# Side-chain changes in a minibinder against a bacterial chitooligosaccharide deacetylase

The target is a bacterial chitooligosaccharide deacetylase, and the binder is a 92-residue minibinder. All structures and binding effects described here are predictions from a model, and none is an experimental measurement.

Target sequence: MSAGNPTTSARPGRRSARNAAATTRRPQHPPGPPRDFYGYGPNPPHARWPGNARIAINLNLNVEAGGEHSVLEGDDHSEHLLTDIGFPAYSGVRSPIVESVFEYGPRVGAWRLLRIFKDFCIKISILGVVRGLQQCPELTRAFVEHGHEVLSHGWRWIDYHLMPEAEEREHIRLAVEGIRSLTGRAPVGWFNGRPSANTRRLLVEHGGFLYDRDALNDELPYWVELDRGHHLVIPYSLETNDNRFDQNHGFGSAQDFSRYMIDTFDLLYREGAEAPRIMSIGLHDRLIGRPGKAVGLIRFLEHARRHDRVWFCTGEEIARHWHETHPPQTSVTVQTSPGVGAR

Starting design: MRFRIELYTFNDRGITQVIVKGYDADDEDAEEPPIQITVVSNIPHRLAYLLSSPKFRKELRKYFASDDEFERFVRLVQRALRSGGPVVKVRE

Here is the predicted structure of the unmutated complex.
């Protein structure tokens, strides 16, 4: 399969019927790293969180409005994911009701959440879709002024898994430049949610990142090796996430949310006497920011605040801690005895 | 040389130690392997990545009599790594 220059006037999809013979000899190993079922195994590292904390709580606020699928952005359909109302995607036209659900986030929900975080004196990570952040600069400025980390949630809020590599590289460049322009500094963290097999490599190629969040497979940071060196992954969670308000058999009430968060906190806090971990919490301004849902977050925060040795932190703070206290390291020893190479 | 490989994996507190003992397959009674590689790392699957690294392969190659001997050893170690488990024994 040749990857020639796309200088032809033909649409990419119109070439798909051409040459079946080129596909018959390829190995059955799709691109990407091999699966890793071991991770840290039964003996994970002690995280040594600041203040001897038993748990690191990282709150992540997704700000996505303005980046979602829309014919106004050139897409062929309206958005249908995480709409809280279950409306379908509409082909070729706008969905005004779904648009208004997304707009609630930057208009109302995010401001309520800023007040909550200020009242609890915590700093969080803002996962900002840059096309959306550009359309609410006052809110973006408020995130910075309140001391929250702003990291990139990508240029748009769309599915990247099949995006051509060159286009994805450009989206990464645009996202980094957009956040620098809006906040005064480039992001050091990345989250996509729907990444391609190339995303992590492209992030390392771009440079300047301390970590990414595009894994759901652990409760501690871990290093990965890439062609251009090592890279830190800090897993995210869709379990402890308000997206479950928008799922069948998910959270039916703020009490369901708060009970689940508290139960998760209690187990990790108990285990954290010997094995401190991260509790990663995902939030959306258009979901948890609604009054009837927001009380669940408040109940959780009140519970956590009654405990000592709890570290509320940003993803950047976790990343810098791990870079300092658990740097990547490798030792190799080769020993020989007579008979090898002696002939 | 025809090789038989014993591969040992130990994990403790996020550190993995992998020991590769490379024996002459025709010497069943050898007490010491002609070559032993020990890798200690906090990076998962580190030895597998090192064996794919041109720089590491160039340095490791120096311990073998020929390119053919080296490549057979590497393939055998890679086979042992794919088997998994704390102790793996394979031979040519």
């Amino acid at each position: 399969m040749s990857a020639g220059n796309p200088t032809t006037s033909a649409r990419p999809g119109r070439r798909s019927a051409r040459n079946a013979a080129a596909t018959t000899r390829r190995p059955q190993h799709p691109p990407g790293p091999p699966r890793d079922f071991y991770g840290y195994g039964p003996n994970p590292p002690h995280a040594r969180w600041p203040g001897n904390a038993r748990i690191a709580i990282n709150l992540n606020l997704n700000v996505e409005a303005g980046g979602e699928h829309s014919v106004l952005e050139g897409d062929d359909h309206s958005e249908h994911l995480l709409t809280d109302i279950g409306f379908p995607a509409y082909s070729g036209v706008r969905s005004p009701i779904v648009e208004s659900v997304f707009e609630y986030g930057p208009r109302v929900g995010a401001w309520r959440l800023l007040r909550i975080f200020k009242d609890f004196c915590i700093k969080i990570s803002i996962l900002g879709v840059v096309r959306g952040l550009q359309q609410c600069p006052e809110l973006t400025r408020a995130f910075v002024e309140h001391g929250h980390e702003v990291l990139s949630h990508g240029w748009r809020w769309i599915d990247y898994h099949l995006m051509p590599e060159a286009e994805e590289r450009e989206h990464i460049r645009l996202a980094v430049e957009g956040i620098r322009s809006l906040t005064g500094r480039a992001p050091v963290g990345w989250f996509n949610g729907r990444p391609s097999a190339n995303t992590r490599r492209l992030l390392v190629e771009h440079g300047g990142f301390l970590y990414d969040r595009d894994a759901l497979n652990d409760e501690l940071p871990y290093w990965v090796e890439l062609d251009r060196g090592h890279h830190l992954v800090i897993p995210y969670s869709l379990e402890t996430n308000d997206n479950r308000f928008d799922q069948n058999h998910g959270f039916g009430s703020a009490q369901d949310f708060s009970r689940y968060m508290i139960d998760t906190f209690d187990l990790l806090y108990r285990e954290g006497a010997e094995a401190p971990r991260i509790m990663s919490i995902g939030l959306h301004d258009r979901l948890i920011g609604r009054p009837g849902k927001a009380v669940g977050l408040i109940r959780f925060l009140e519970h956590a605040r009654r405990h000592d040795r709890v570290w509320f932190c940003t993803g950047e703070e976790i990343a810098r801690h791990w870079h300092e206290t658990h740097p990547p390291q490798t030792s190799v020893t080769v020993q020989t005895s007579p008979g090898v190479g002696a002939r | 040389m025809r090789f038989r490989i014993e591969l040992y994996t130990f994990n403790d507190r996020g550190i993995t130690q992998v020991i590769v003992k490379g024996y002459d397959a025709d010497d069943e009674d050898a007490e010491e392997p002609p070559i032993q590689i020990t890798v200690v790392s906090n990076i998962p699957h580190r030895l597998a990545y090192l064996l794919s690294s041109p720089k590491f392969r160039k340095e490791l190659r120096k311990y073998f009599a020929s390119d053919d001997e080296f490549e057979r050893f590497v393939r055998l170690v890679q086979r042992a790594l794919r088997s998994g488990g704390p102790v793996v024994k394979v031979r040519e």

The binder lays its third strand alongside a strand near the target's C terminus. Binder Gln36, Thr38 and Val40 make backbone hydrogen bonds with target Gln335, Thr333 and Ser331, while binder Ile35, Val39, Phe56 and Tyr63 cover target Val332 and Val334. Beyond this pairing, the binder's following loop and first helix meet target Asp36, Tyr38 and Glu225, and another loop bonds to target Asn43. Each variant changes one binder residue and is compared with the template, the best design so far.

1. Met1 to His changes the binder's first residue, which has no lasting contact with the target. The variant behaves in the prediction as a binder equivalent to the template. Histidine finds no steady partner either, which probably explains the indifference, and Met1 stays.

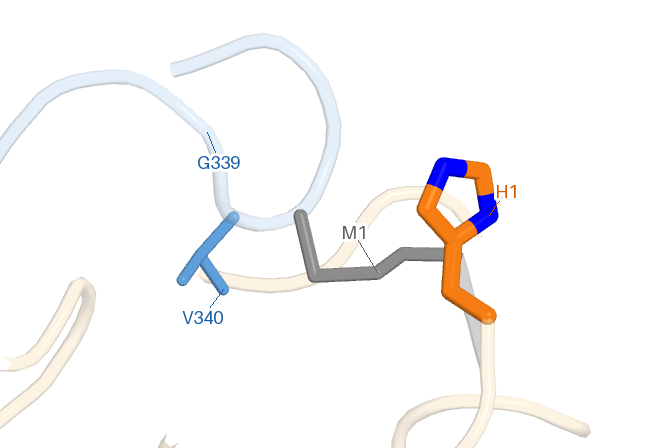
Met1 to His near target Gly339 and Val340, with the old side chain in gray, the new one in orange and target residues in blue. In every panel, a dashed line is a polar contact in that particular model; the text goes by what most predictions agree on, which may be fewer bonds.

2. Asn42 to Phe alters the loop just after the third strand. Asparagine hydrogen-bonds to the backbone of target Pro327 and Gln329 and rests against Pro328 and Gln329. With this change, predicted binding goes down sharply. The model cannot place the variant reliably, so its contacts are unknown. A bulky ring cannot replace the amide's hydrogen bonds and may not fit so near the target backbone. Asn42 stays.

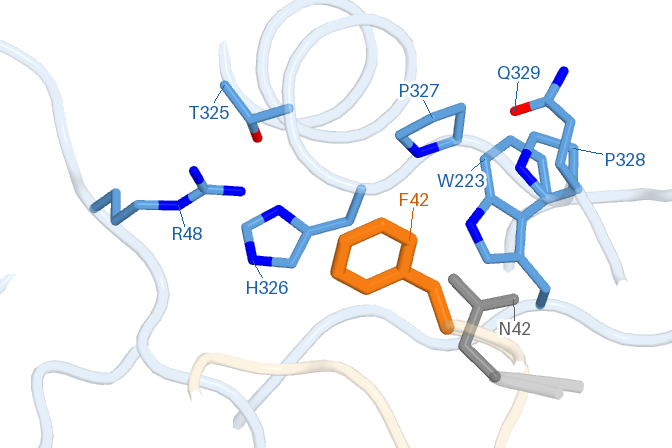
Asn42 to Phe, with target Trp223 and the stretch from Thr325 to Gln329.

3. Gln36 to Arg falls in the paired strand, where glutamine bonds to target Gln335 through both backbone and side chain. The arginine form is predicted to grip about as tightly as the template. It keeps the backbone pairing and leans on Gln335 without the side-chain bond, while binder Ile37 gains contact with target Val334. The backbone seems to matter most here, and the change is not kept.

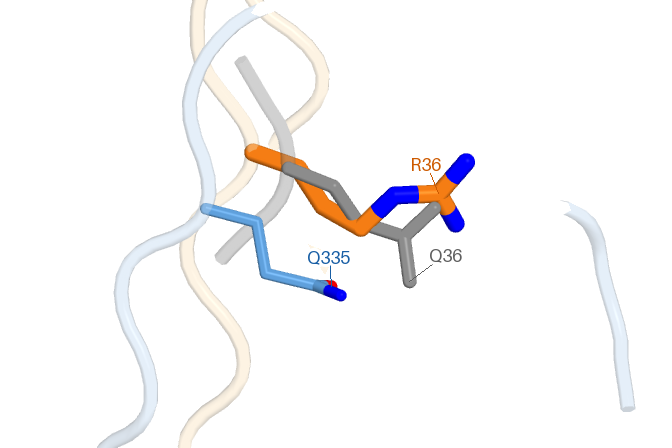
Gln36 to Arg beside target Gln335.

4. The binder is altered by Pro34 to Val, at a loop residue whose backbone bonds to that of target Ser337. Its modelled grip is left much as it was. Valine makes the same bond, which evidently does not need the proline ring, and binder Ile37 again meets target Val334. The template keeps proline.

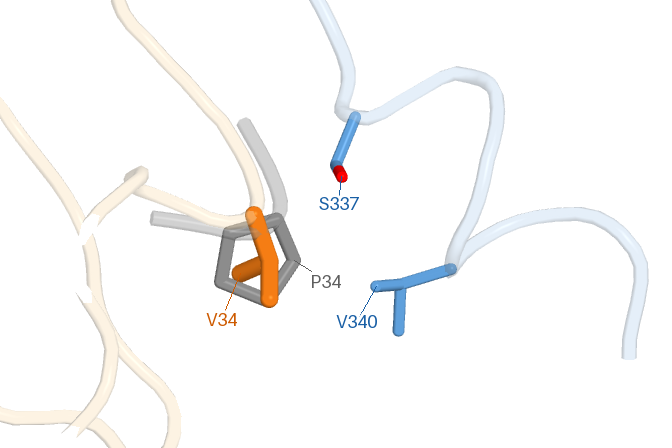
Binder Pro34 to Val, with target Ser337 and Val340.

5. His45 to Asn replaces a loop residue that hydrogen-bonds to target Asp36 and lies against Asp36 and Tyr38. The variant behaves as an improved binder in the prediction and becomes the template. Asparagine still touches Asp36 but now bonds to the backbone of target Arg35. Binder Thr9 and Asn11 gain contact with target Tyr38, and binder Pro44 with target Tyr222, although binder Tyr49 leaves target Glu225. The smaller polar side chain may let its neighbors settle closer.

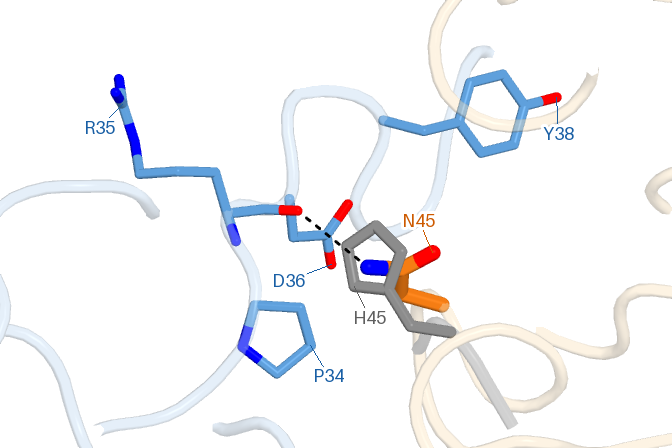
His45 to Asn among target Pro34, Arg35, Asp36 and Tyr38.

6. Ser52 to Arg changes a residue in the first helix with no consistent target contact. With this change, predicted binding goes up, and Arg52 is carried forward. Arginine lies against target His29 and Pro34 and hydrogen-bonds to the backbone of Gly32. Its length probably bridges a gap that serine cannot, offering carbon atoms to the rings and a hydrogen-bond donor to the backbone.

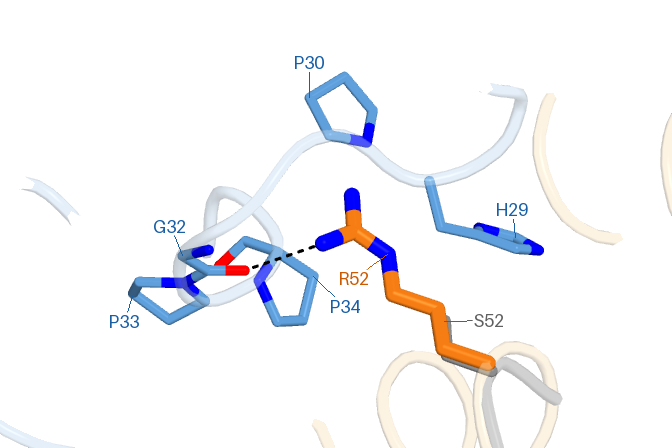
Ser52 to Arg, with target His29, Pro30, Gly32, Pro33 and Pro34.

7. Ile35 to Val shortens a third-strand side chain that rests on target Val334. The valine form is expected to grip about as tightly as the template. It only grazes target Gln335 and Thr336, and binder Thr9 loses target Tyr38. Binder Tyr63 may cover Val334 well enough to make the loss tolerable. Ile35 stays.

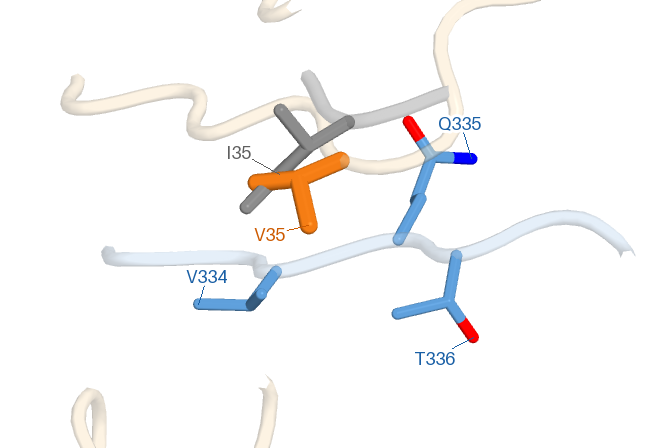
Ile35 to Val, with target Val334, Gln335 and Thr336.

8. The binder is altered by Arg46 to Ile in the first helix. Arginine forms a salt bridge with target Glu225, hydrogen-bonds to Thr330 and lies against both. The predicted grip is tightened, and Ile46 joins the template. Isoleucine touches the same two residues without the polar bonds. Binder Ile43 gains contact with target Val224, while binder Thr9 and Asn42 stop resting on target Tyr38 and Gln329, respectively. Compact nonpolar packing may be worth more here than a salt bridge, whose partners must shed water to meet.

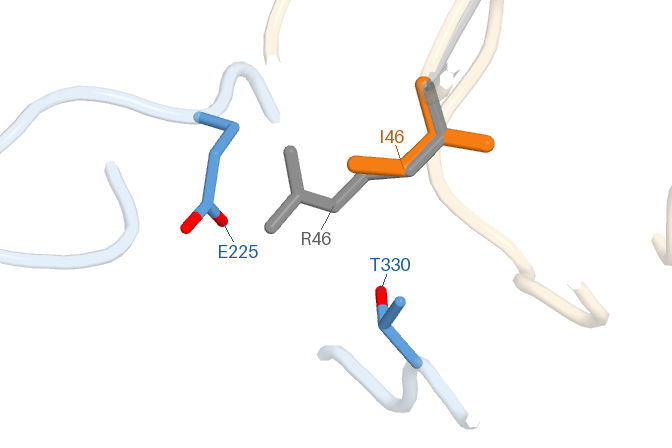
Arg46 to Ile beside target Glu225 and Thr330.

9. Lys55 to Asn removes a charge from the second helix, where lysine has no stable partner on the target. The variant is predicted to behave much like the template. Asparagine makes no lasting contact either, so the position seems to contribute little. Lys55 stays.

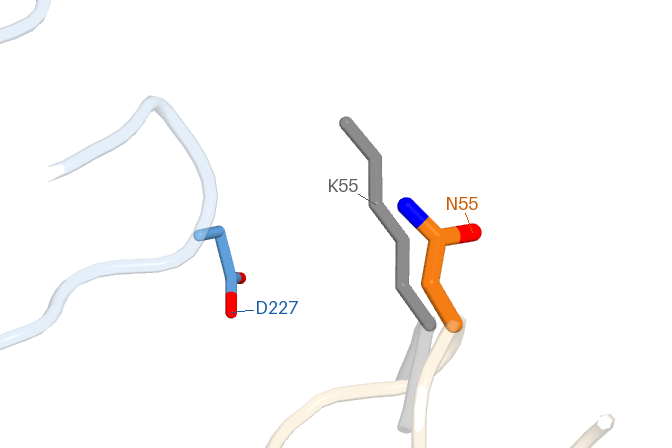
Lys55 to Asn near target Asp227.

10. Arg13 to Lys exchanges positive side chains at a loop residue whose backbone bonds to that of target Asn43. With this change, computed binding stays put. The bond survives, presumably because it involves neither side chain, although binder Ile43 loses contact with target Pro328. Arg13 stays.

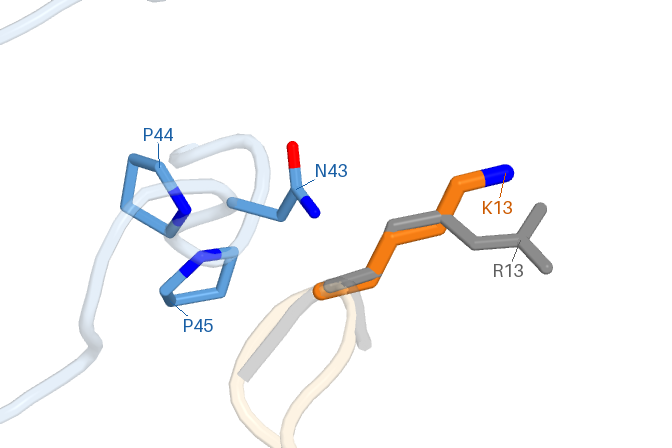
Arg13 to Lys, with target Asn43, Pro44 and Pro45.

11. Tyr49 to Val removes a first-helix ring that, in the current template, touches target Pro34, Val224 and Glu225. The valine form is predicted to hold on about as tightly. It still reaches Pro34 and Glu225 but misses Val224, and binder Ile46 loses target Thr330. The contacts do not explain why these losses cost so little. Tyr49 stays.

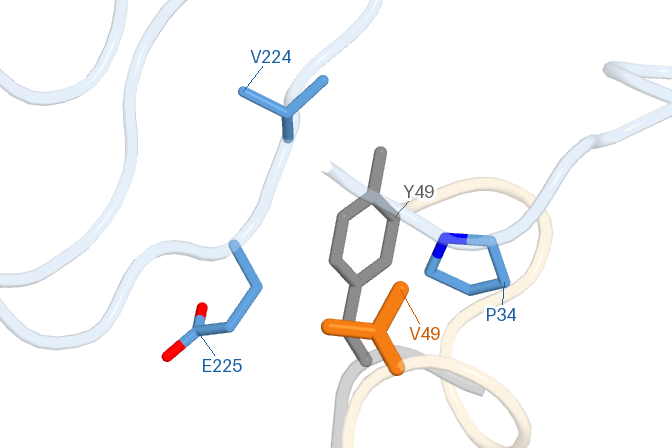
Tyr49 to Val among target Pro34, Val224 and Glu225.

12. The binder is altered by Asp12 to Ser, at a first-strand residue that just brushes target Asn43. Its expected grip is essentially unchanged. Serine makes equally faint contact, suggesting that the negative charge matters little to the interface. Asp12 stays.

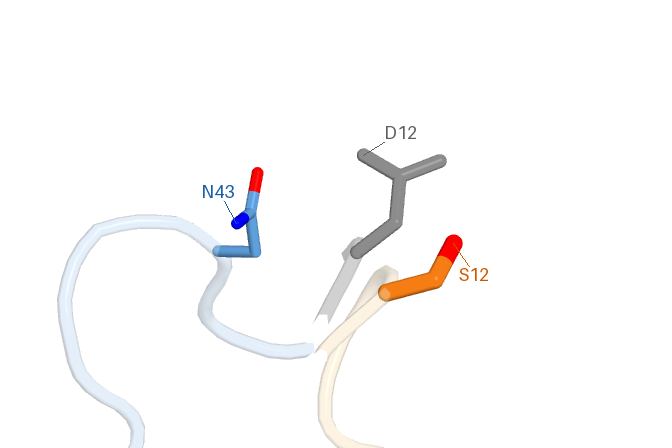
Asp12 to Ser near target Asn43.

13. Arg75 to Gln changes a third-helix residue in marginal contact with target Gln28. The variant behaves as an equivalent binder in the model. Glutamine has no steady target contact, and binder Asn11 loses a hydrogen bond to target Tyr38. Neither interaction appears decisive, and Arg75 stays.

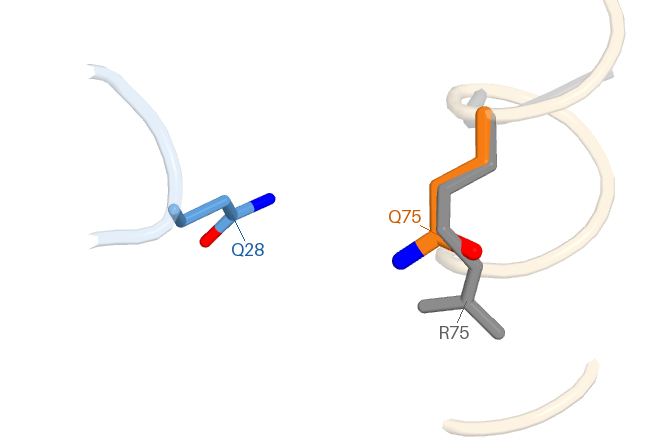
Arg75 to Gln near target Gln28.

14. Ile35 to Val is now made in the template carrying Ile46, where Ile35 still rests on target Val334. With this change, predicted binding stays about level. Valine only skims target Val334 and Gln335, and binder Asn11 loses its hydrogen bond and packing with target Tyr38. Both backgrounds thus seem to tolerate the shorter side chain, but Ile35 stays.

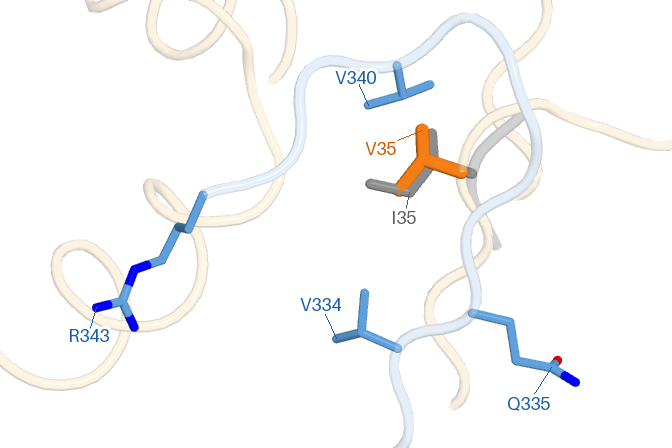
Ile35 to Val, with target Val334, Gln335, Val340 and Arg343.

15. Ser41 to Asn enlarges the last residue of the third strand. Serine hydrogen-bonds to the backbone of target Gln329, and both bonds to and nestles against Thr330. The asparagine form is predicted to grip far less tightly and is not kept. It makes only glancing contact with those residues. Binder Asn42 regains packing on target Gln329, but binder Asn11 and Ile46 stop resting on target Tyr38 and Thr330, respectively. The site probably fits a small hydroxyl too closely to accept a larger amide.

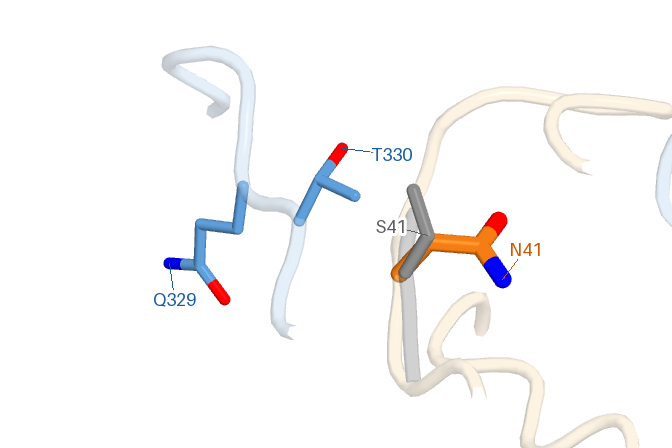
Ser41 to Asn beside target Gln329 and Thr330.

The best design overall carries His45 to Asn, Ser52 to Arg and Arg46 to Ile. It is predicted to bind far better than the starting design, and the model is confident about its interface.

Final design: MRFRIELYTFNDRGITQVIVKGYDADDEDAEEPPIQITVVSNIPNILAYLLRSPKFRKELRKYFASDDEFERFVRLVQRALRSGGPVVKVRE

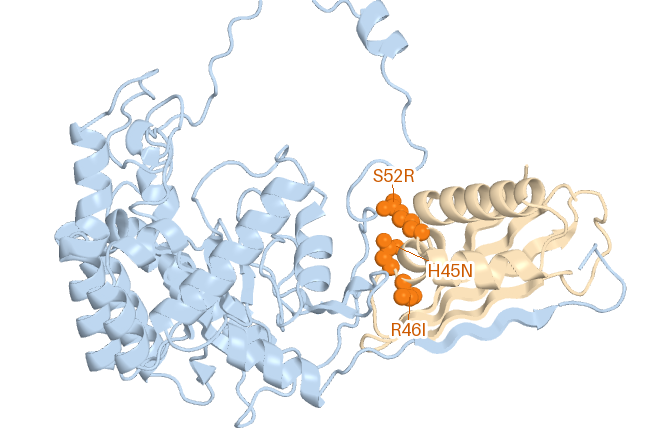
The final complex, with the target in pale blue, the binder in pale orange and the side chains that differ from the start as orange spheres.

The predictions favor a binder that pairs a strand with target Ser331 to Gln335 and covers target Val332 and Val334 with nonpolar or aromatic side chains. Where that strand ends, they favor small polar residues, binder Ser41 and Asn42, bonded to target Pro327, Gln329 and Thr330. The larger replacements tried at these two positions are the changes to avoid.

Just beyond, the model prefers a compact amide at binder position 45 for the backbone of target Arg35, a branched nonpolar side chain at 46 against target Glu225 and Thr330, and a long hydrogen-bond donor at 52 that reaches target Gly32 and Pro34. Binder positions 13, 34 and 36, which bond through their backbones, tolerate the changes tried, as do 35 and 49 and the peripheral positions 1, 12, 55 and 75.